Mutating a helical minibinder against a Tistrella phosphohydrolase

The target is a metal-dependent phosphohydrolase from Tistrella, or possibly one domain of it: MSVLYQSSSDLPDLVAGLYERRAHDLYLGEPVTVYEHAVQSAMIAEADGAAPTMIAAALLHDVGQLIRGAAEDAHRLADDEEHARVGGDFLASYFLPEVAEAVRLHVQAKRYLAALDAGYAATLPPAARVALSAGGGAMSQEEATVFRIRRHADTALRLRRYCDRAKQRNLVLPRFRSFAHHVLAAARRD

The starting binder is a helical minibinder of 63 residues: SMEEDLEDLEEAFEKIQEIGKDNMTEKDKKALKKFYKKQVDKVSKKHGIDLSKLLKYFRDLLD

The target site centres on a helical stretch carrying Gln141, Glu142, Thr145, Val146, Arg148 and Ile149, followed by Arg150 and Arg151 in a loop. Pro97, Asp154 and Arg188 complete it. All structures and binding effects here are model predictions, not experimental findings. Each round mutates the best design so far, called the parent, and is judged against it.

Round 1 is K27H, which according to the structural model decreases binding to the target. Position 27 lies in the binder's second helix. Neither the starting design nor this variant can be placed reliably on the target, so contacts cannot explain the loss. Lys27 stays.

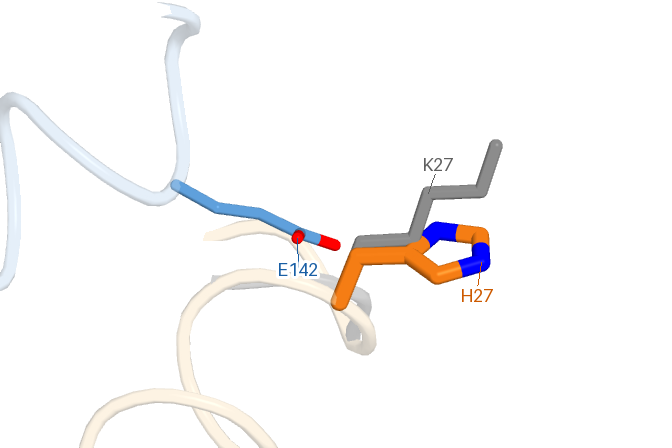
K27H is shown near target Glu142, with the old side chain in gray, the new one in orange and target residues in blue. These views use one predicted model apiece and draw its polar contacts as dashes; a bond that most other predictions lack is treated as absent in the text.

In round 2, D8A+I19L+D28E+F35M is likely a setback. The first two mutations fall in helix 1 and the others in helix 2. The binder's placement remains uncertain, and the blame cannot be divided among the four. None is kept.

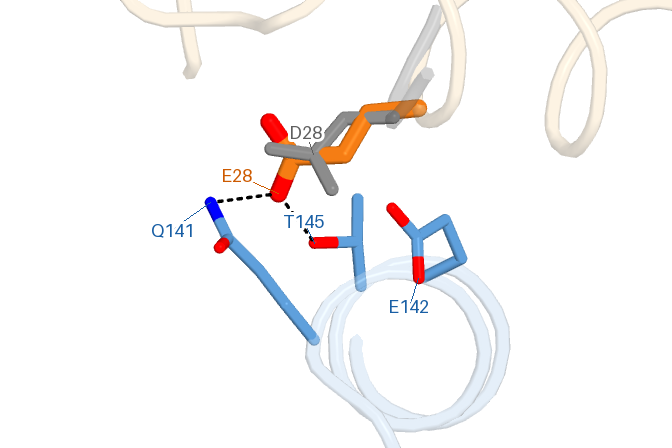
D28E is shown with target Gln141, Glu142 and Thr145.

Round 3 alters the binder by K15R, and its predicted grip on the target stays about as it was. One positive side chain replaces another in helix 1, still with no dependable binding geometry to interpret. The parent keeps Lys15.

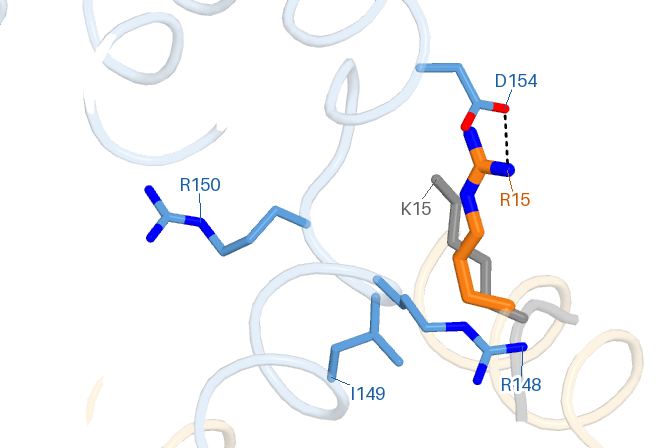
K15R is shown with target Arg148, Ile149, Arg150 and Asp154.

In round 4, the model indicates that A12I leaves binding essentially unaffected. A larger hydrophobic side chain at this helix 1 position does not settle the binder onto the target, and the starting design remains the parent.

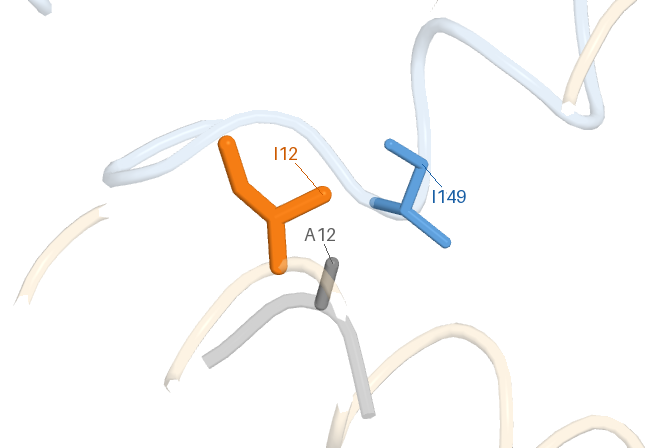
A12I is shown beside target Ile149.

In round 5, E11Y is likely a large improvement. The binder now takes a defined position, with Tyr11 in helix 1 lying against target Ile149, Arg150 and Arg151. An aromatic ring can cover both a hydrophobic side chain and the long stems of arginines. The gain may come from that packing, from removing the glutamate, or from both. This variant becomes the parent.

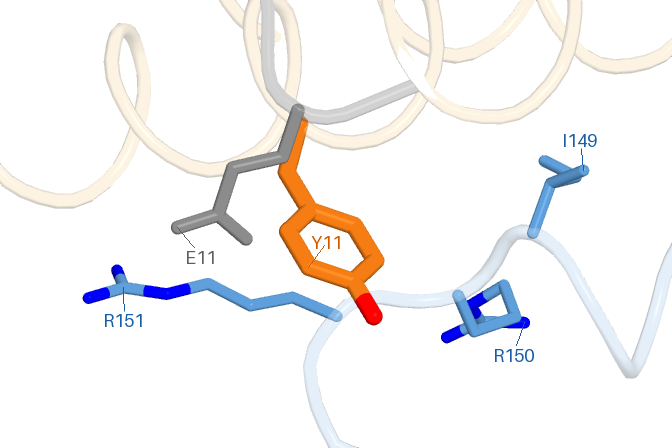
E11Y is shown with target Ile149, Arg150 and Arg151.

Round 6 alters the binder by A12Q+D28Q, and its modelled grip tightens. In helix 1, Ala12 only grazes target Ile149, whereas Gln12 rests against it. In helix 2, Gln28 preserves the aspartate's hydrogen bond to target Thr145, while its packing shifts from that residue to target Gln141 and Glu142. Removing a negative charge near Glu142 plausibly helps, though neither mutation is tested alone. Elsewhere, binder Leu32 gains contact with target Ile149 as Tyr11 loses it. Both mutations are carried forward.

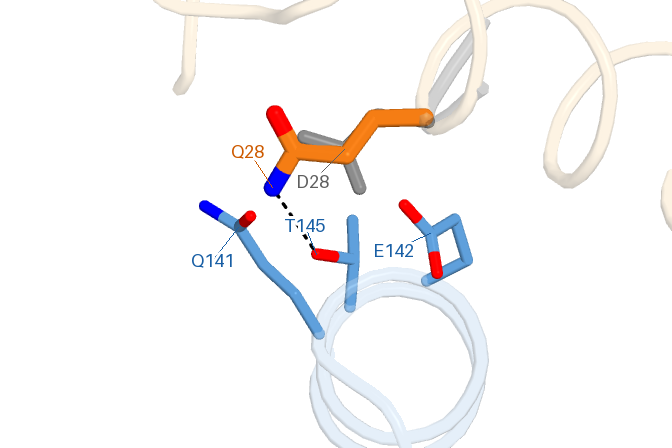
D28Q is shown with target Gln141, Glu142 and Thr145.

In round 7, D8R is predicted to decrease binding. Asp8 in helix 1 forms a salt bridge with target Arg151. Arg8 still touches that residue, but an attractive pair has become two positive charges, which probably accounts for the loss. Asp8 stays.

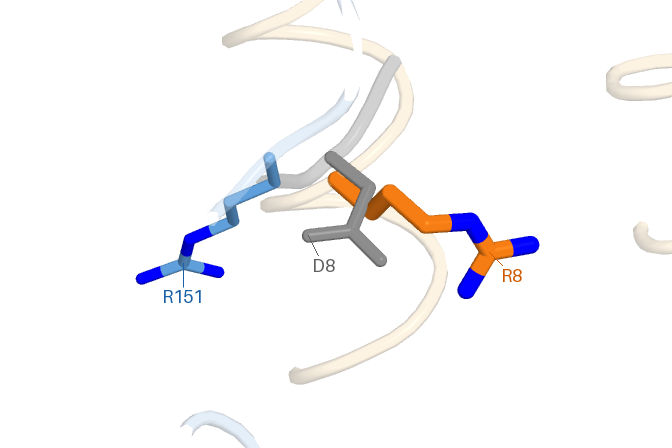
D8R is shown beside target Arg151.

In round 8, D8Q is likely a setback. Gln8 gives up the salt bridge and only brushes target Glu101 and Arg151. Since a neutral replacement also does worse, avoiding repulsion seems insufficient: the negative charge itself appears to matter. The parent is unchanged.

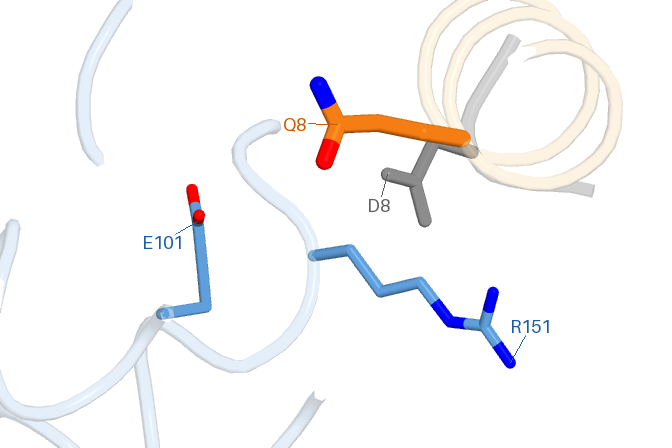
D8Q is shown with target Glu101 and Arg151.

Round 9 alters the binder by E4D+K27R, loosening its predicted grip. Glu4 in helix 1 lies against target Pro97 and forms a salt bridge with Arg188. Asp4 has the same charge but is one carbon shorter, and makes only glancing contact with target Pro97, Arg151 and Arg188. In helix 2, Arg27 meets target Glu142 as the lysine does. Lost reach at position 4 is the likelier cause, although the pair does not isolate it. Neither mutation is kept.

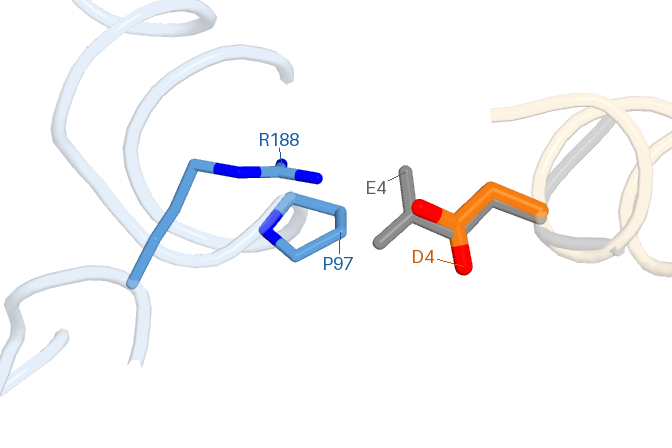
E4D is shown with target Pro97 and Arg188.

In round 10, according to the model, E3K+Y11A+I16A+Y57Q increases binding. Position 3 in helix 1 and position 57 in helix 3 have no lasting contact with the target before or after. The two alanines in helix 1 give up some packing: Ala11 keeps the tyrosine's contact with target Arg151 but not with Arg150, and Ala16 hardly reaches target Ile149, against which Ile16 sits in the parent.

The new contacts appear at unmutated positions. Binder Lys15 hydrogen bonds to the backbone of target Arg150, binder Ile19 meets target Arg148, and binder Gln28 settles against target Thr145. Smaller side chains may let the helices seat differently, but no single mutation can take the credit. Evidently the ring at position 11 is dispensable in this setting. All four mutations pass into the new parent.

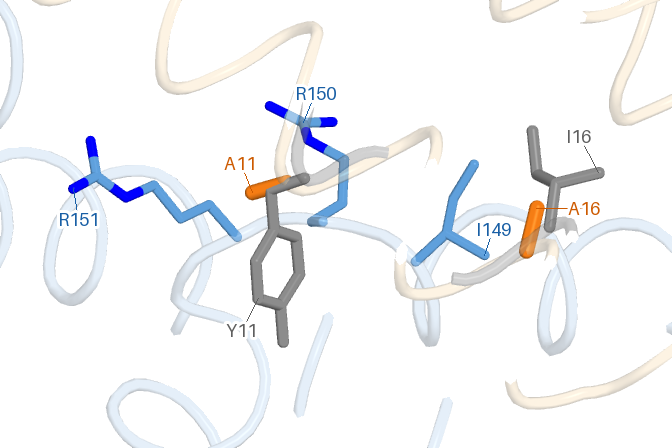
Y11A+I16A is shown with target Ile149, Arg150 and Arg151.

In round 11, A11L is likely a step backward. Leu11 touches target Arg151 as alanine does, but binder Glu4 loses both its packing with target Pro97 and its salt bridge to Arg188. The branched side chain may shift helix 1 enough to disturb contacts two turns away. Ala11 stays.

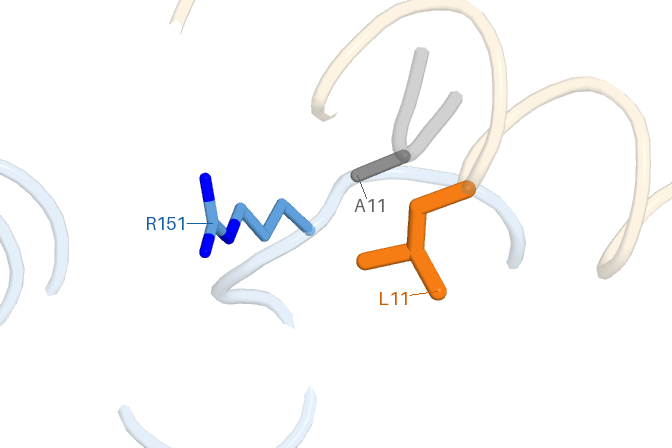
A11L is shown beside target Arg151.

Round 12 alters the binder by E4Q+Q12Y, and its computed grip loosens sharply. Gln4 still reaches target Pro97 but lacks the charge for a salt bridge with Arg188. Tyr12 retains contact with target Ile149 and adds Arg150, while binder Lys15 loses its hydrogen bond to the Arg150 backbone. The added packing apparently cannot repay the lost polar interactions, though each mutation's share is unknown. Both are dropped.

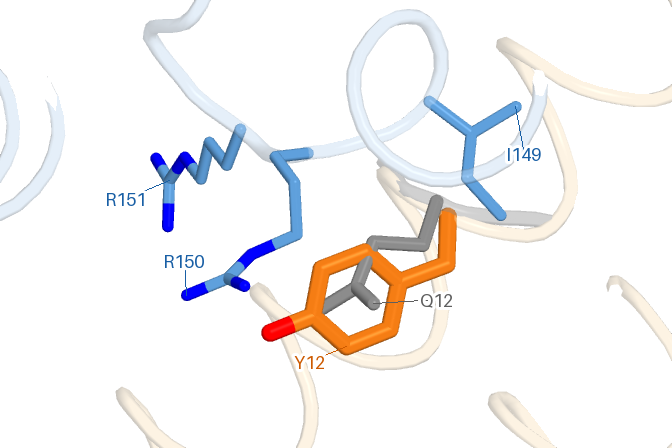
Q12Y is shown with target Ile149, Arg150 and Arg151.

In round 13, the model predicts that Q12M+F35M decreases binding. Phe35 in helix 2 spans target Val146, Ile149 and Arg150, whereas Met35 covers only Val146 and Ile149. Met12 keeps the glutamine's contact with Ile149 and picks up Arg150. A flexible chain may fill this patch less well than a flat ring, or the loss of Gln12 may be responsible. The parent stands.

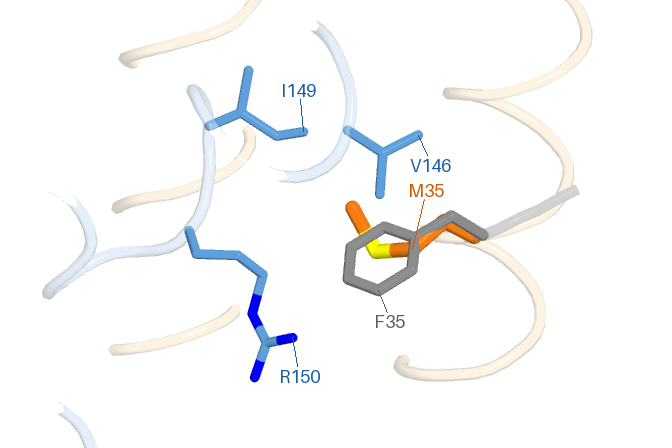
F35M is shown with target Val146, Ile149 and Arg150.

In round 14, A11S is likely a wash. Serine sits against target Arg151 much as alanine does, suggesting that a small side chain fits here with or without a hydroxyl. The parent keeps Ala11.

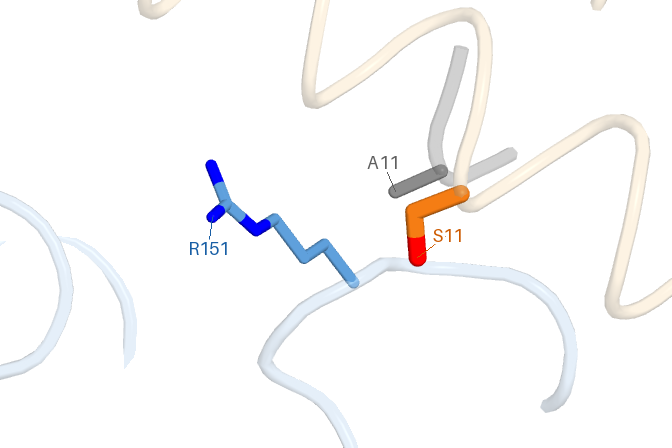
A11S is shown beside target Arg151.

Round 15 alters the binder by E7D, leaving its predicted grip about the same. Glu7 in helix 1 forms a salt bridge with target Arg151, which the shorter Asp7 scarcely reaches. That bridge may be expendable because binder Asp8 pairs with the same arginine. Glu7 is retained.

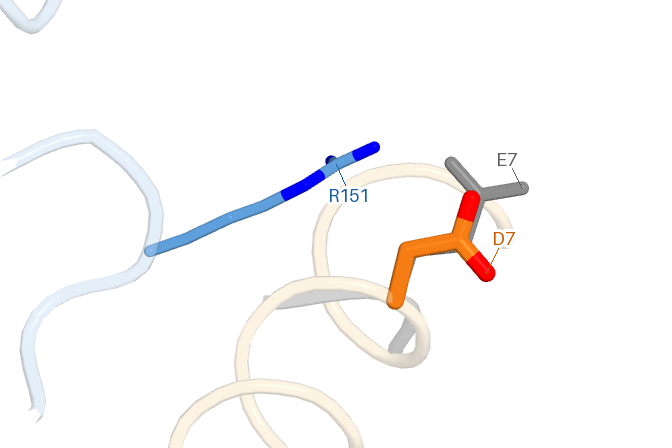
E7D is shown beside target Arg151.

The best design overall is the variant from round 10. It differs from the start by E3K+E11A+A12Q+I16A+D28Q+Y57Q and is predicted to bind far better, with a confidently modelled interface.

Its sequence is: SMKEDLEDLEAQFEKAQEIGKDNMTEKQKKALKKFYKKQVDKVSKKHGIDLSKLLKQFRDLLD

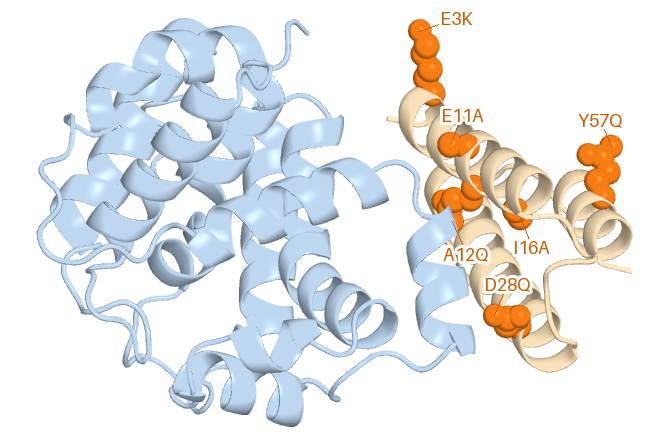
The whole final complex is shown with the target in pale blue, the binder in pale orange and the side chains that differ from the start as orange spheres.

Against this target, the predictions favor a hydrophobic centre flanked by well-placed polar groups. At the centre, binder Leu32 and Phe35 cover target Val146 and Ile149, with binder Gln12 and Lys15 also closing around Ile149. Lys15 adds a hydrogen bond to the backbone of target Arg150, and binder Ile19 lies against target Arg148. On one flank, binder Lys27, Gln28 and Ala31 meet target Glu142, and the neutral Gln28 hydrogen bonds to target Thr145.

On the other flank, the predictions favor acids facing the target's arginines: aspartate at binder position 8 for Arg151, and glutamate at position 4, long enough to reach Arg188. Position 7 accepts either acid. Position 11 depends on its surroundings, since tyrosine far outperforms glutamate in the starting design, while the final interface does better with alanine or serine than with leucine.

The clearest changes to avoid are removing or reversing the charge at position 8 and placing leucine at position 11. Shortening or neutralizing Glu4, putting tyrosine or methionine at position 12 and giving up the ring of Phe35 also look unfavorable, though that evidence comes only from combined mutations.